Nanobody design against a bacterial SRPBCC family protein

The target was a bacterial protein of the SRPBCC family, possibly a single domain of it. The site under study combined an acidic and aromatic helical stretch with neighboring loops and part of a strand. All structures and binding outcomes here came from computation, and none was measured.

Target sequence: MIEVSVSVNIARPAEEVWSILGGFDFLPRWVGAIASSRLEDGGRLRRLETVDGEIVVERLLEFSESERQYSYALLESPFPVSEYVGQVAVHDEGAGKSRAVWSSRFRCQGVDALDIAADFEGFYHAGLERLKALVEGQ

Starting nanobody: EVQLVESGGGLVQPGGSLRLSCTASGMFIFLVPAGWYRQAPGNQRELAATIDPNSVINYADSVKGRFTISRDKNTVYLQMNSLKPEDTAVYYCHLGRSRGGPGVEDYWGQGTQVTVSS

Co-folded model of the target and the binder:
């Protein structure tokens, strides 16, 4: 089982960061590779289209407004992974500061585990940095 | 094992067009920075165009407005229009890993020759 976790410090209150990060349908706002998101199945699924035309379908697993976190499963993707569970969270660090976390666990097939872990880490970091830029003042 | 297979090079007249493609296996272009670099004889390899996981695109000033980078289904394309003799070079596909050091985590294609001459 591969585990990946990336975090970024943000100079804004957790509630402001969560207002973007915590929207299950908001991925296109802060992840530049995602062109669109559509909620399905009463909001339990998000159907994502990437800017290069790939489809990714994810199912919401747990959502906690009070803990400012949610987890999701990957149902359909071009990635060679299985048993994927992702999570996003925002932690209050006090003094108007917060820390956003994007993490996952999964198995992989046909690729080197360290290589694909590094690829996902880079992807999560790029997304969180964009979220930081968006929230801190555009 | 990561492999990058380039195609689309050739000989064209000034003002012509070529479309380069680079198909990856063993790696997913969507997850990593991808790009096209070029090397003319006697010169260092230089950036022509890049696209990152956030879909941020960068062009060298010398090709801006004439070249377009895109990706689709694990393939990176470089559409080259209004070609000039100065564009003559070997063009290399590149994929990077954000955590790798230089030369260790960089993946390069074999190169495809583009020659612009009358």
């Amino acid at each position: 089982m591969i585990e990946v976790s990336v975090s970024v410090n943000i100079a804004r209150p957790a509630e402001e960061v969560w207002s973007i990060l915590g929207g299950f349908d908001f991925l296109p706002r802060w992840v530049g590779a995602i062109a669109s998101s559509r909620l399905e199945d009463g909001g339990r699924l998000r159907r994502l289209e990437t800017v290069d035309g790939e489809i990714v379908v994810e199912r919401l697993l747990e959502f906690s407004e009070s803990e400012r976190q949610y987890s999701y499963a990957l149902l359909e993707s071009p990635f060679p992974v299985s048993e994927y569970v992702g999570q996003v969270a925002v932690h209050d660090e006090g003094a108007g500061k917060s820390r956003a976390v994007w993490s996952s666990r999964f198995r992989c097939q046909g690729v080197d585990a360290l290589d694909i872990a590094a690829d996902f880490e880079g992807f999560y970091h790029a997304g969180l940095e964009r979220l930081k830029a968006l929230v801190e003042g555009q | 094992e990561v492999q990058l297979v380039e195609s689309g090079g050739g000989l064209v007249q000034p003002g012509g067009s070529l479309r380069l493609s680079c198909t990856a296996s063993g790696m997913f272009i969507f997850l990593v920075p991808a790009g096209w670099y070029r090397q003319a004889p006697g010169n260092q390899r230089e950036l022509a165009a890049t696209i990152d996981p956030n879909s941020v695109i960068n062009y060298a000033d010398s090709v801006k407005g004439r070249f377009t980078i895109s990706r689709d289904k694990n393939t990176v394309y470089l559409q080259m229009n209004s070609l000039k003799p100065e564009d003559t070079a070997v063009y290399y596909c590149h994929l990077g890993r954000s955590r790798g050091g230089p030369g260790v985590e960089d993946y390069w294609g074999q190169g495809t020759q583009v020659t612009v001459s009358s």

Residues were numbered sequentially along each chain, not by an antibody scheme. Every replacement was made in the binder, and each variant was built on and compared with the current lead, initially the starting nanobody.

Variant 1. S55A + V104Y changed CDR2 S55, which grazed target G32, A33 and V51, and CDR3 V104, which had no steady target contact. In complex with the target, the pair was predicted to enhance affinity greatly, and it became the current lead. A55 rested against target V51, while Y104 still made no steady contact. A methyl group may suit that valine better than a hydroxyl, but neither replacement was tested alone, and the contacts hardly explained so large a gain.

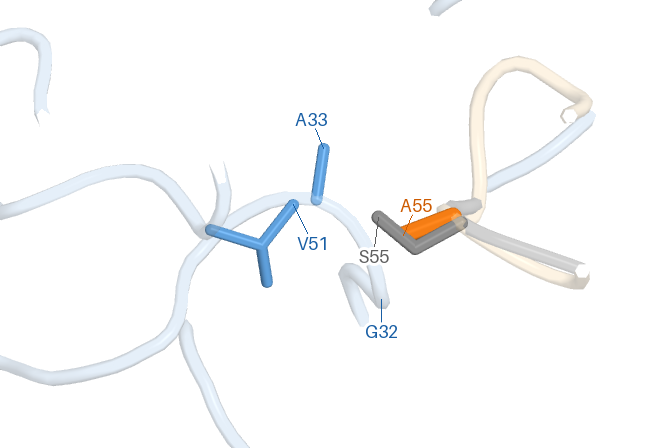
S55A beside target G32, A33 and V51, with the old side chain in gray, the new one in orange and target residues in blue. Only one of the repeated predictions is pictured each time, with dashes for its possible hydrogen bonds; only those that persist from model to model count as bonds in the text.

Variant 2. L31Y + P53F changed CDR1 L31, which sat against target F79, D119, F120 and F123, and CDR2 P53, which brushed target A33, F123 and A126. Bearing these replacements, the binder was predicted to bind much less strongly. Y31 kept target F79 and F123 but exchanged D119 and F120 for A33 and T50, and F53 lay along target G122, F123 and A126. Tyrosine may have been too large for the leucine's place, though either ring could have been responsible.

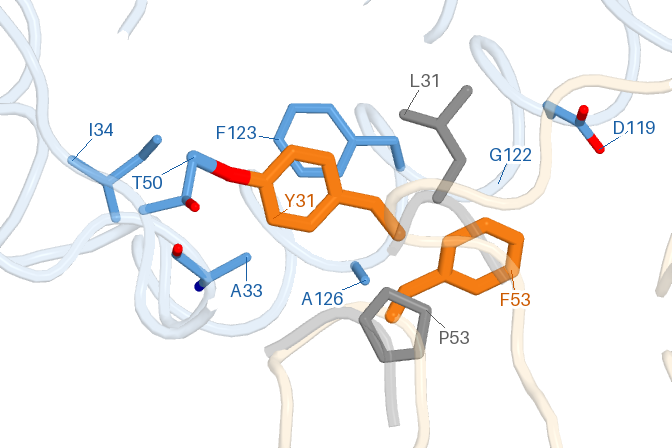
L31Y + P53F with target A33, T50, D119, G122, F123 and A126.

Variant 3. L31F + N54Q changed the same leucine along with CDR2 N54, which hydrogen-bonded to the backbone of target G32 and A126. This was a far weaker predicted hit than the current lead. F31 kept the leucine's partners and added target I116, Q54 bonded to the backbone of target G32 and F123, and binder V32 lost target D119. The larger side chains may have shifted the loops, but their effects could not be separated.

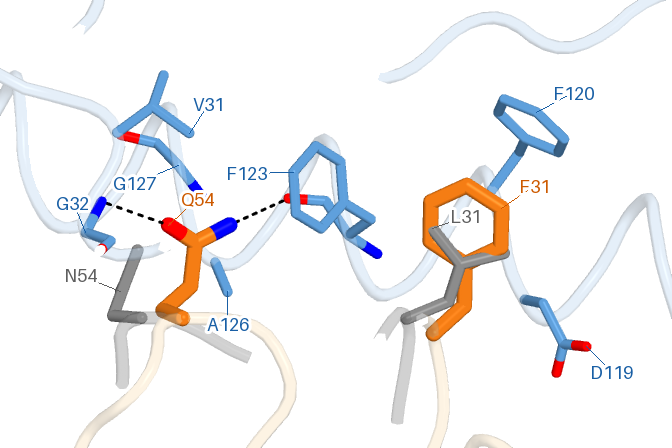
L31F + N54Q with target G32, D119, F120, F123 and A126.

Variant 4. N54W replaced only the asparagine that bridged the backbone of target G32 and A126. Introduced into this binder, it was a large setback for predicted binding. W54 spread over target V31, G32, A33, A126 and G127 without either hydrogen bond, and binder F30 lost target F79. Exposed backbone here probably favored a compact polar partner over a broad ring.

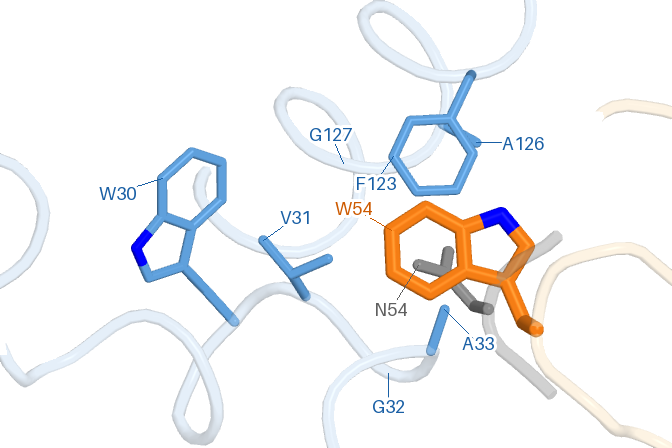
N54W with target V31, G32, A33, A126 and G127.

Variant 5. R97T replaced the CDR3 arginine that touched target A118 and formed salt bridges with target D115 and D119. The model rated it a strongly affinity-reducing change. No reliable pose emerged, so new contacts could not be read. A short, neutral threonine presumably could not stand in for arginine at this acidic face of the helix.

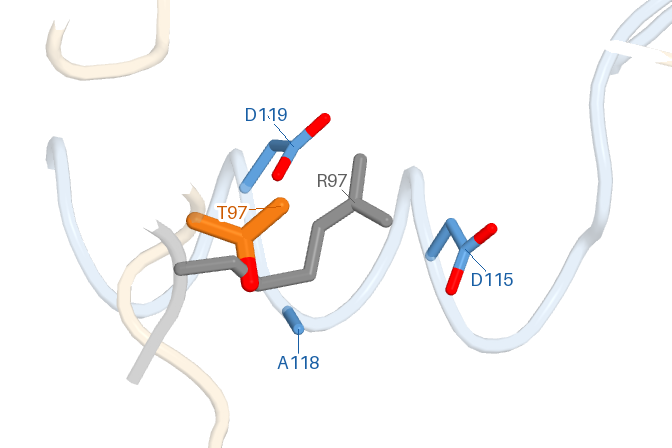
R97T with target D115, A118 and D119.

Variant 6. L31R replaced the leucine lying against target F79, D119, F120 and F123. With it, the binder was expected to bind far less strongly. The complex could not be modelled with confidence. Although target D119 was nearby, burying a charge among phenylalanines was probably too costly.

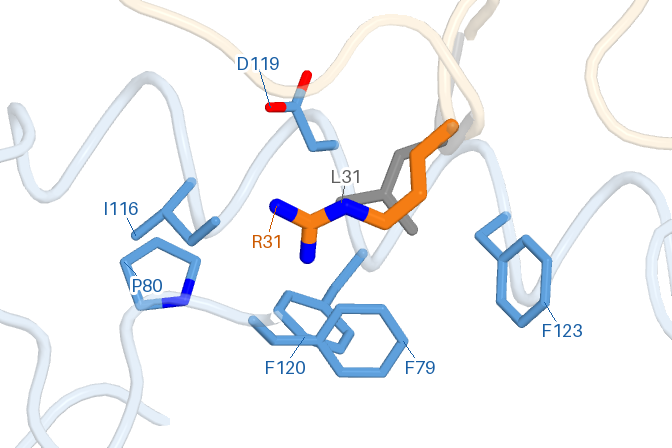
L31R with target F79, D119, F120 and F123.

Variant 7. F30L replaced a CDR1 phenylalanine that leaned on target F79. The result was a stronger predicted hit and became the current lead. L30 contacted target D52, E54 and P78, while binder A55 moved from target V51 to A33 and binder N54 lost its bond to target G32. The smaller, branched side chain may have fitted this edge of the site better than a rigid ring.

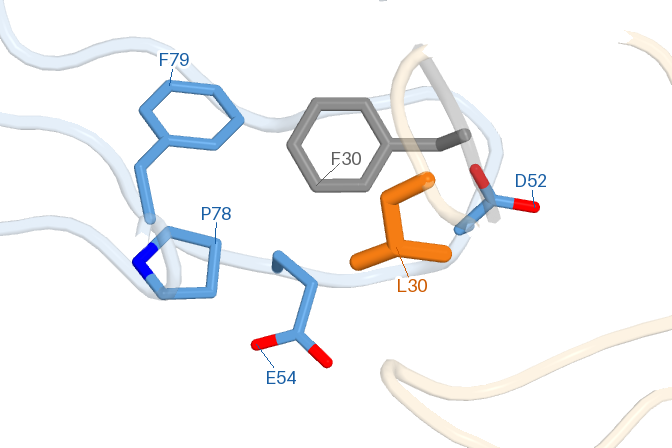
F30L with target D52, E54, P78 and F79.

Variant 8. L30A + L31Y changed both adjacent leucines, the first touching target D52, E54 and P78, the second target F79, D119, F120 and F123. Together they were a severe setback for computed binding. The model found no dependable arrangement of the complex. Lost packing at binder position 30 and excess bulk at 31 were both plausible causes.

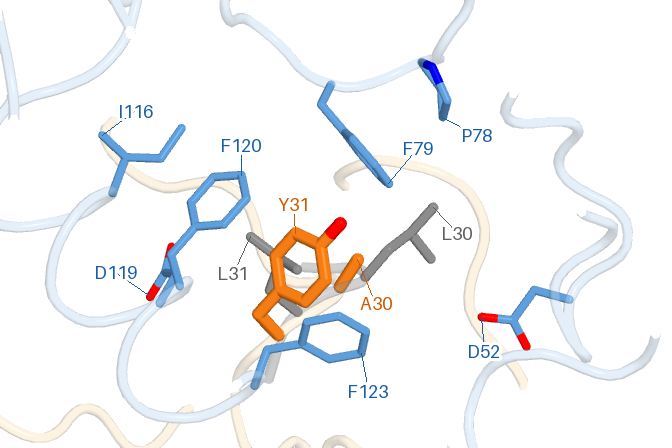
L30A + L31Y with target D52, P78, F79, D119, F120 and F123.

Variant 9. F28Q + I29A changed CDR1 F28, which lay against target P78, F79 and P80, and I29, which had no steady target contact. The pair was predicted to enhance affinity and was carried into the current lead. Q28 touched target P80, I116 and D119, with a backbone hydrogen bond to D119, while A29 stayed off the target. Binder L30 gained target F79, N54 regained its bond to target G32, and A55 returned to target V51. CDR1 seemed to have settled more favorably, though neither replacement could be credited alone.

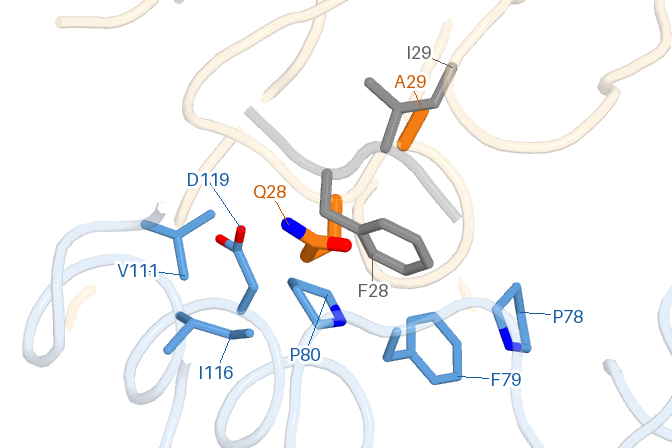
F28Q + I29A with target P78, F79, P80, I116 and D119.

Variant 10. L30G removed the side chain that contacted target D52, E54, P78 and F79. Bearing it, the binder was predicted to bind less strongly. G30 only skimmed target F123, and binder Q28 lost its packing against target D119. Glycine probably left a gap and loosened the loop, which, with F30L, pointed to a preference for medium size here.

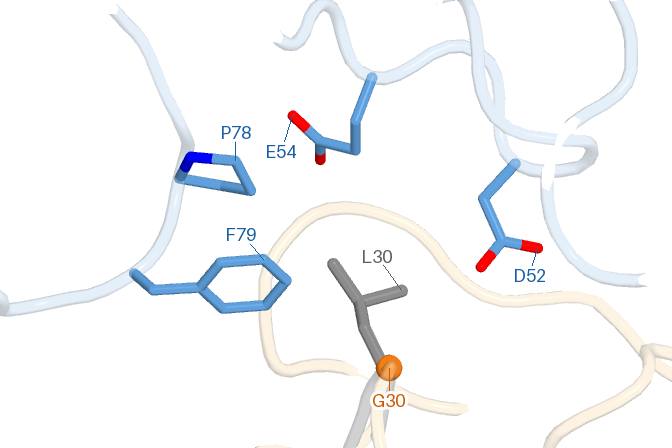
L30G with target D52, E54, P78 and F79.

Variant 11. M27R replaced a CDR1 methionine that made only glancing contact with target D119. It gave a much weaker predicted hit than the current lead. R27 touched target D115 and formed a salt bridge with D119, but binder Q28 lost its packing and hydrogen bond to D119, and binder P53 lost target A126. The new charge pair may have displaced more useful interactions.

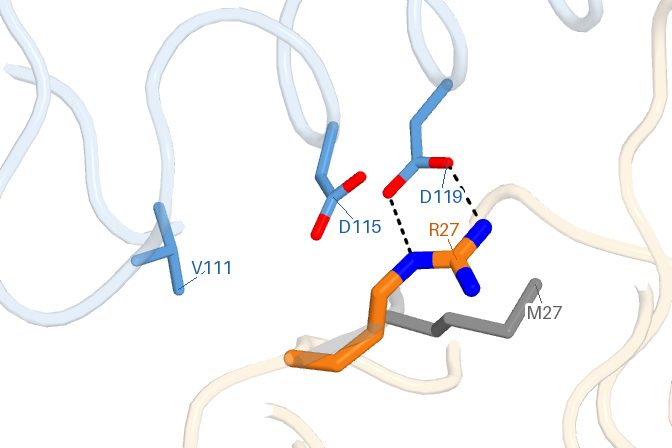
M27R with target V111, D115 and D119.

Variant 12. M27K + R97Y changed that methionine and the arginine paired with target D115 and D119. In the model, this was a major setback for binding. No trustworthy pose was obtained. Lysine at binder position 27 apparently did not make up for the missing arginine, and earlier results at both positions made either replacement a suspect.

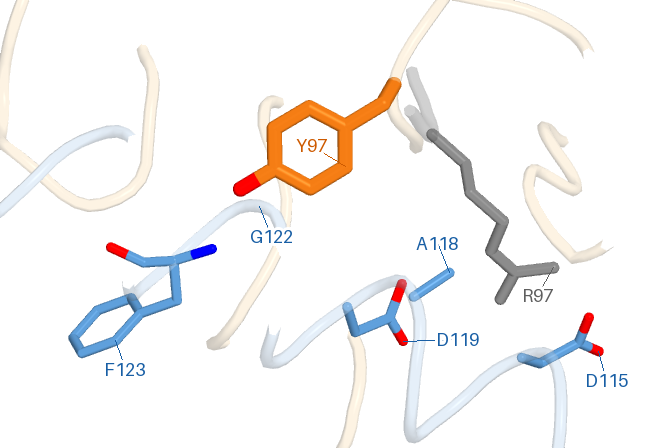
R97Y with target D115, A118 and D119.

Variant 13. L31I placed an isomer of leucine at the position touching target F79, D119, F120 and F123. It was predicted to be roughly affinity-neutral, and the current lead kept L31. I31 retained the same partners, suggesting that the spot tolerated different branching when size and hydrophobicity were preserved.

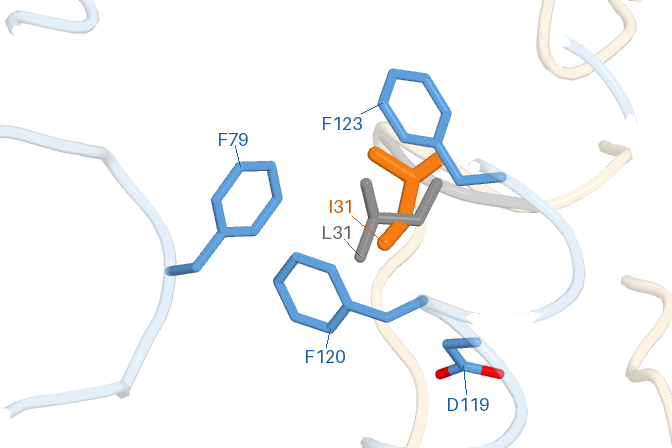
L31I with target F79, D119, F120 and F123.

Variant 14. R97E + S98G changed the arginine that contacted target D115, A118 and D119, and its CDR3 neighbor S98, which brushed target A118. With both, the binder was expected to bind less strongly. Neither new residue held a steady contact, while binder Q28 gained target F79 and Y104 gained target A118. Loss of the salt bridges was the likely cost, though the contacts did not explain why this charge reversal was milder than R97T in an earlier lead.

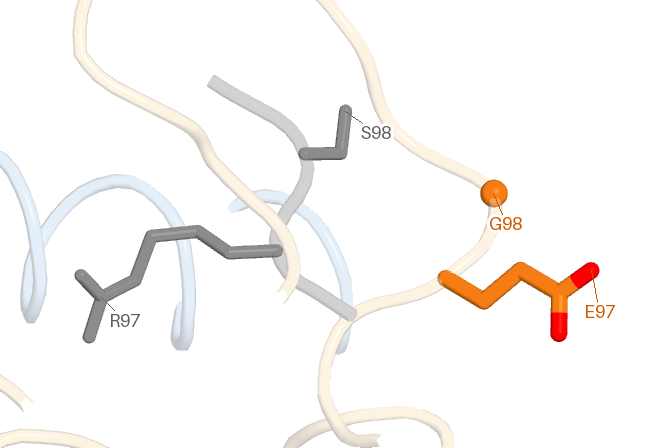
R97E + S98G, with the old binder laid onto the new pose and no target residue close enough to be drawn.

Variant 15. L31M again replaced the leucine set against target F79, D119, F120 and F123. This was a weaker predicted hit than the current lead. M31 touched the same residues, so the contacts did not account for the drop. An unbranched, flexible chain may have filled the space less snugly than leucine or isoleucine.

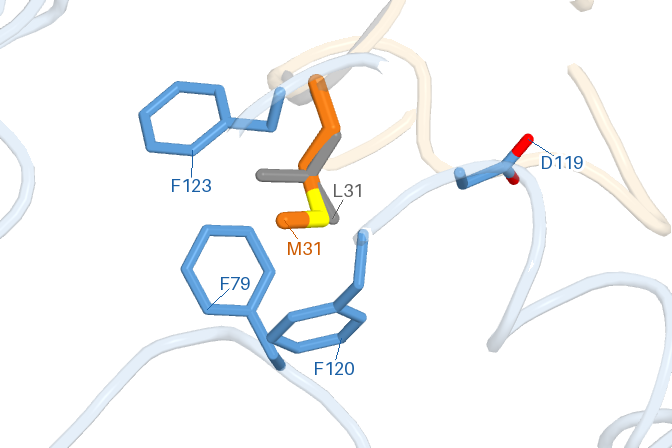
L31M with target F79, D119, F120 and F123.

Variant 16. N54W was tried in the current lead, where the asparagine bonded to the backbone of target G32 and A126 and also touched target R130. Introduced here, it was a large setback for predicted binding. W54 covered target V31, G32, A33, F123, A126, G127 and R130, but the hydrogen bonds vanished and binder P53 lost target A126. As in variant 4, wider contact apparently could not replace a close polar fit.

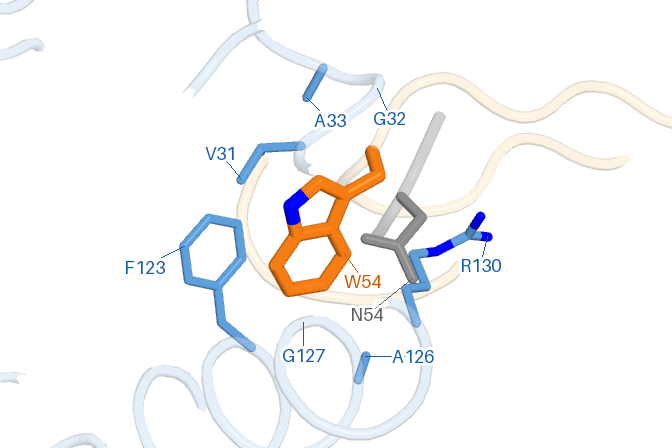
N54W with target V31, G32, A33, F123, A126, G127 and R130.

The best design overall was variant 9, carrying F28Q + I29A + F30L + S55A + V104Y. It was predicted to bind far better than the starting nanobody, and its interface was modelled with confidence.

Final nanobody: EVQLVESGGGLVQPGGSLRLSCTASGMQALLVPAGWYRQAPGNQRELAATIDPNAVINYADSVKGRFTISRDKNTVYLQMNSLKPEDTAVYYCHLGRSRGGPGYEDYWGQGTQVTVSS

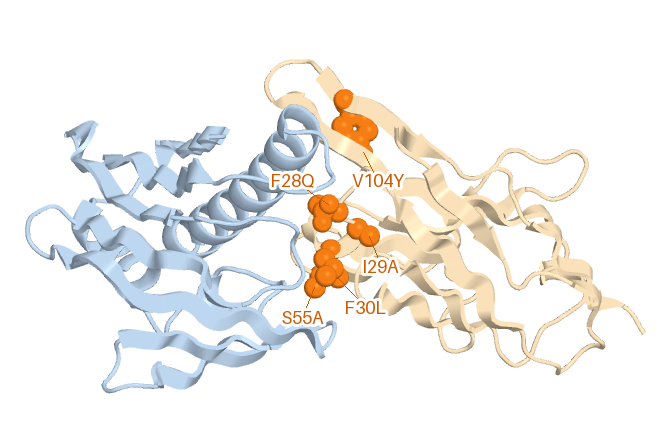
The whole final complex, with the target in pale blue, the binder in pale orange and side chains that differ from the start as orange spheres.

For this target, the predictions favored a branched aliphatic residue, leucine or isoleucine, at binder position 31 against target F79, F120 and F123, and leucine at 30 beside target P78 and F79. They favored asparagine at binder position 54 for the backbone of target G32 and A126, and arginine at 97 for target D115 and D119. Binder Q28 and A55 were retained, but were supported only together with A29 and Y104, respectively. Binder R71, K73 and R99 also formed modelled salt bridges, with target D52, E54 and D115 in turn, but were never varied.

The predictions disfavored arginine or methionine at binder position 31, glycine at 30, tryptophan at 54, arginine at 27 and any tested loss of R97. Aromatics at 31 also fared poorly, though only in paired replacements. Overall, they favored well-sized side chains that preserved the existing polar interactions over added bulk or extra charge.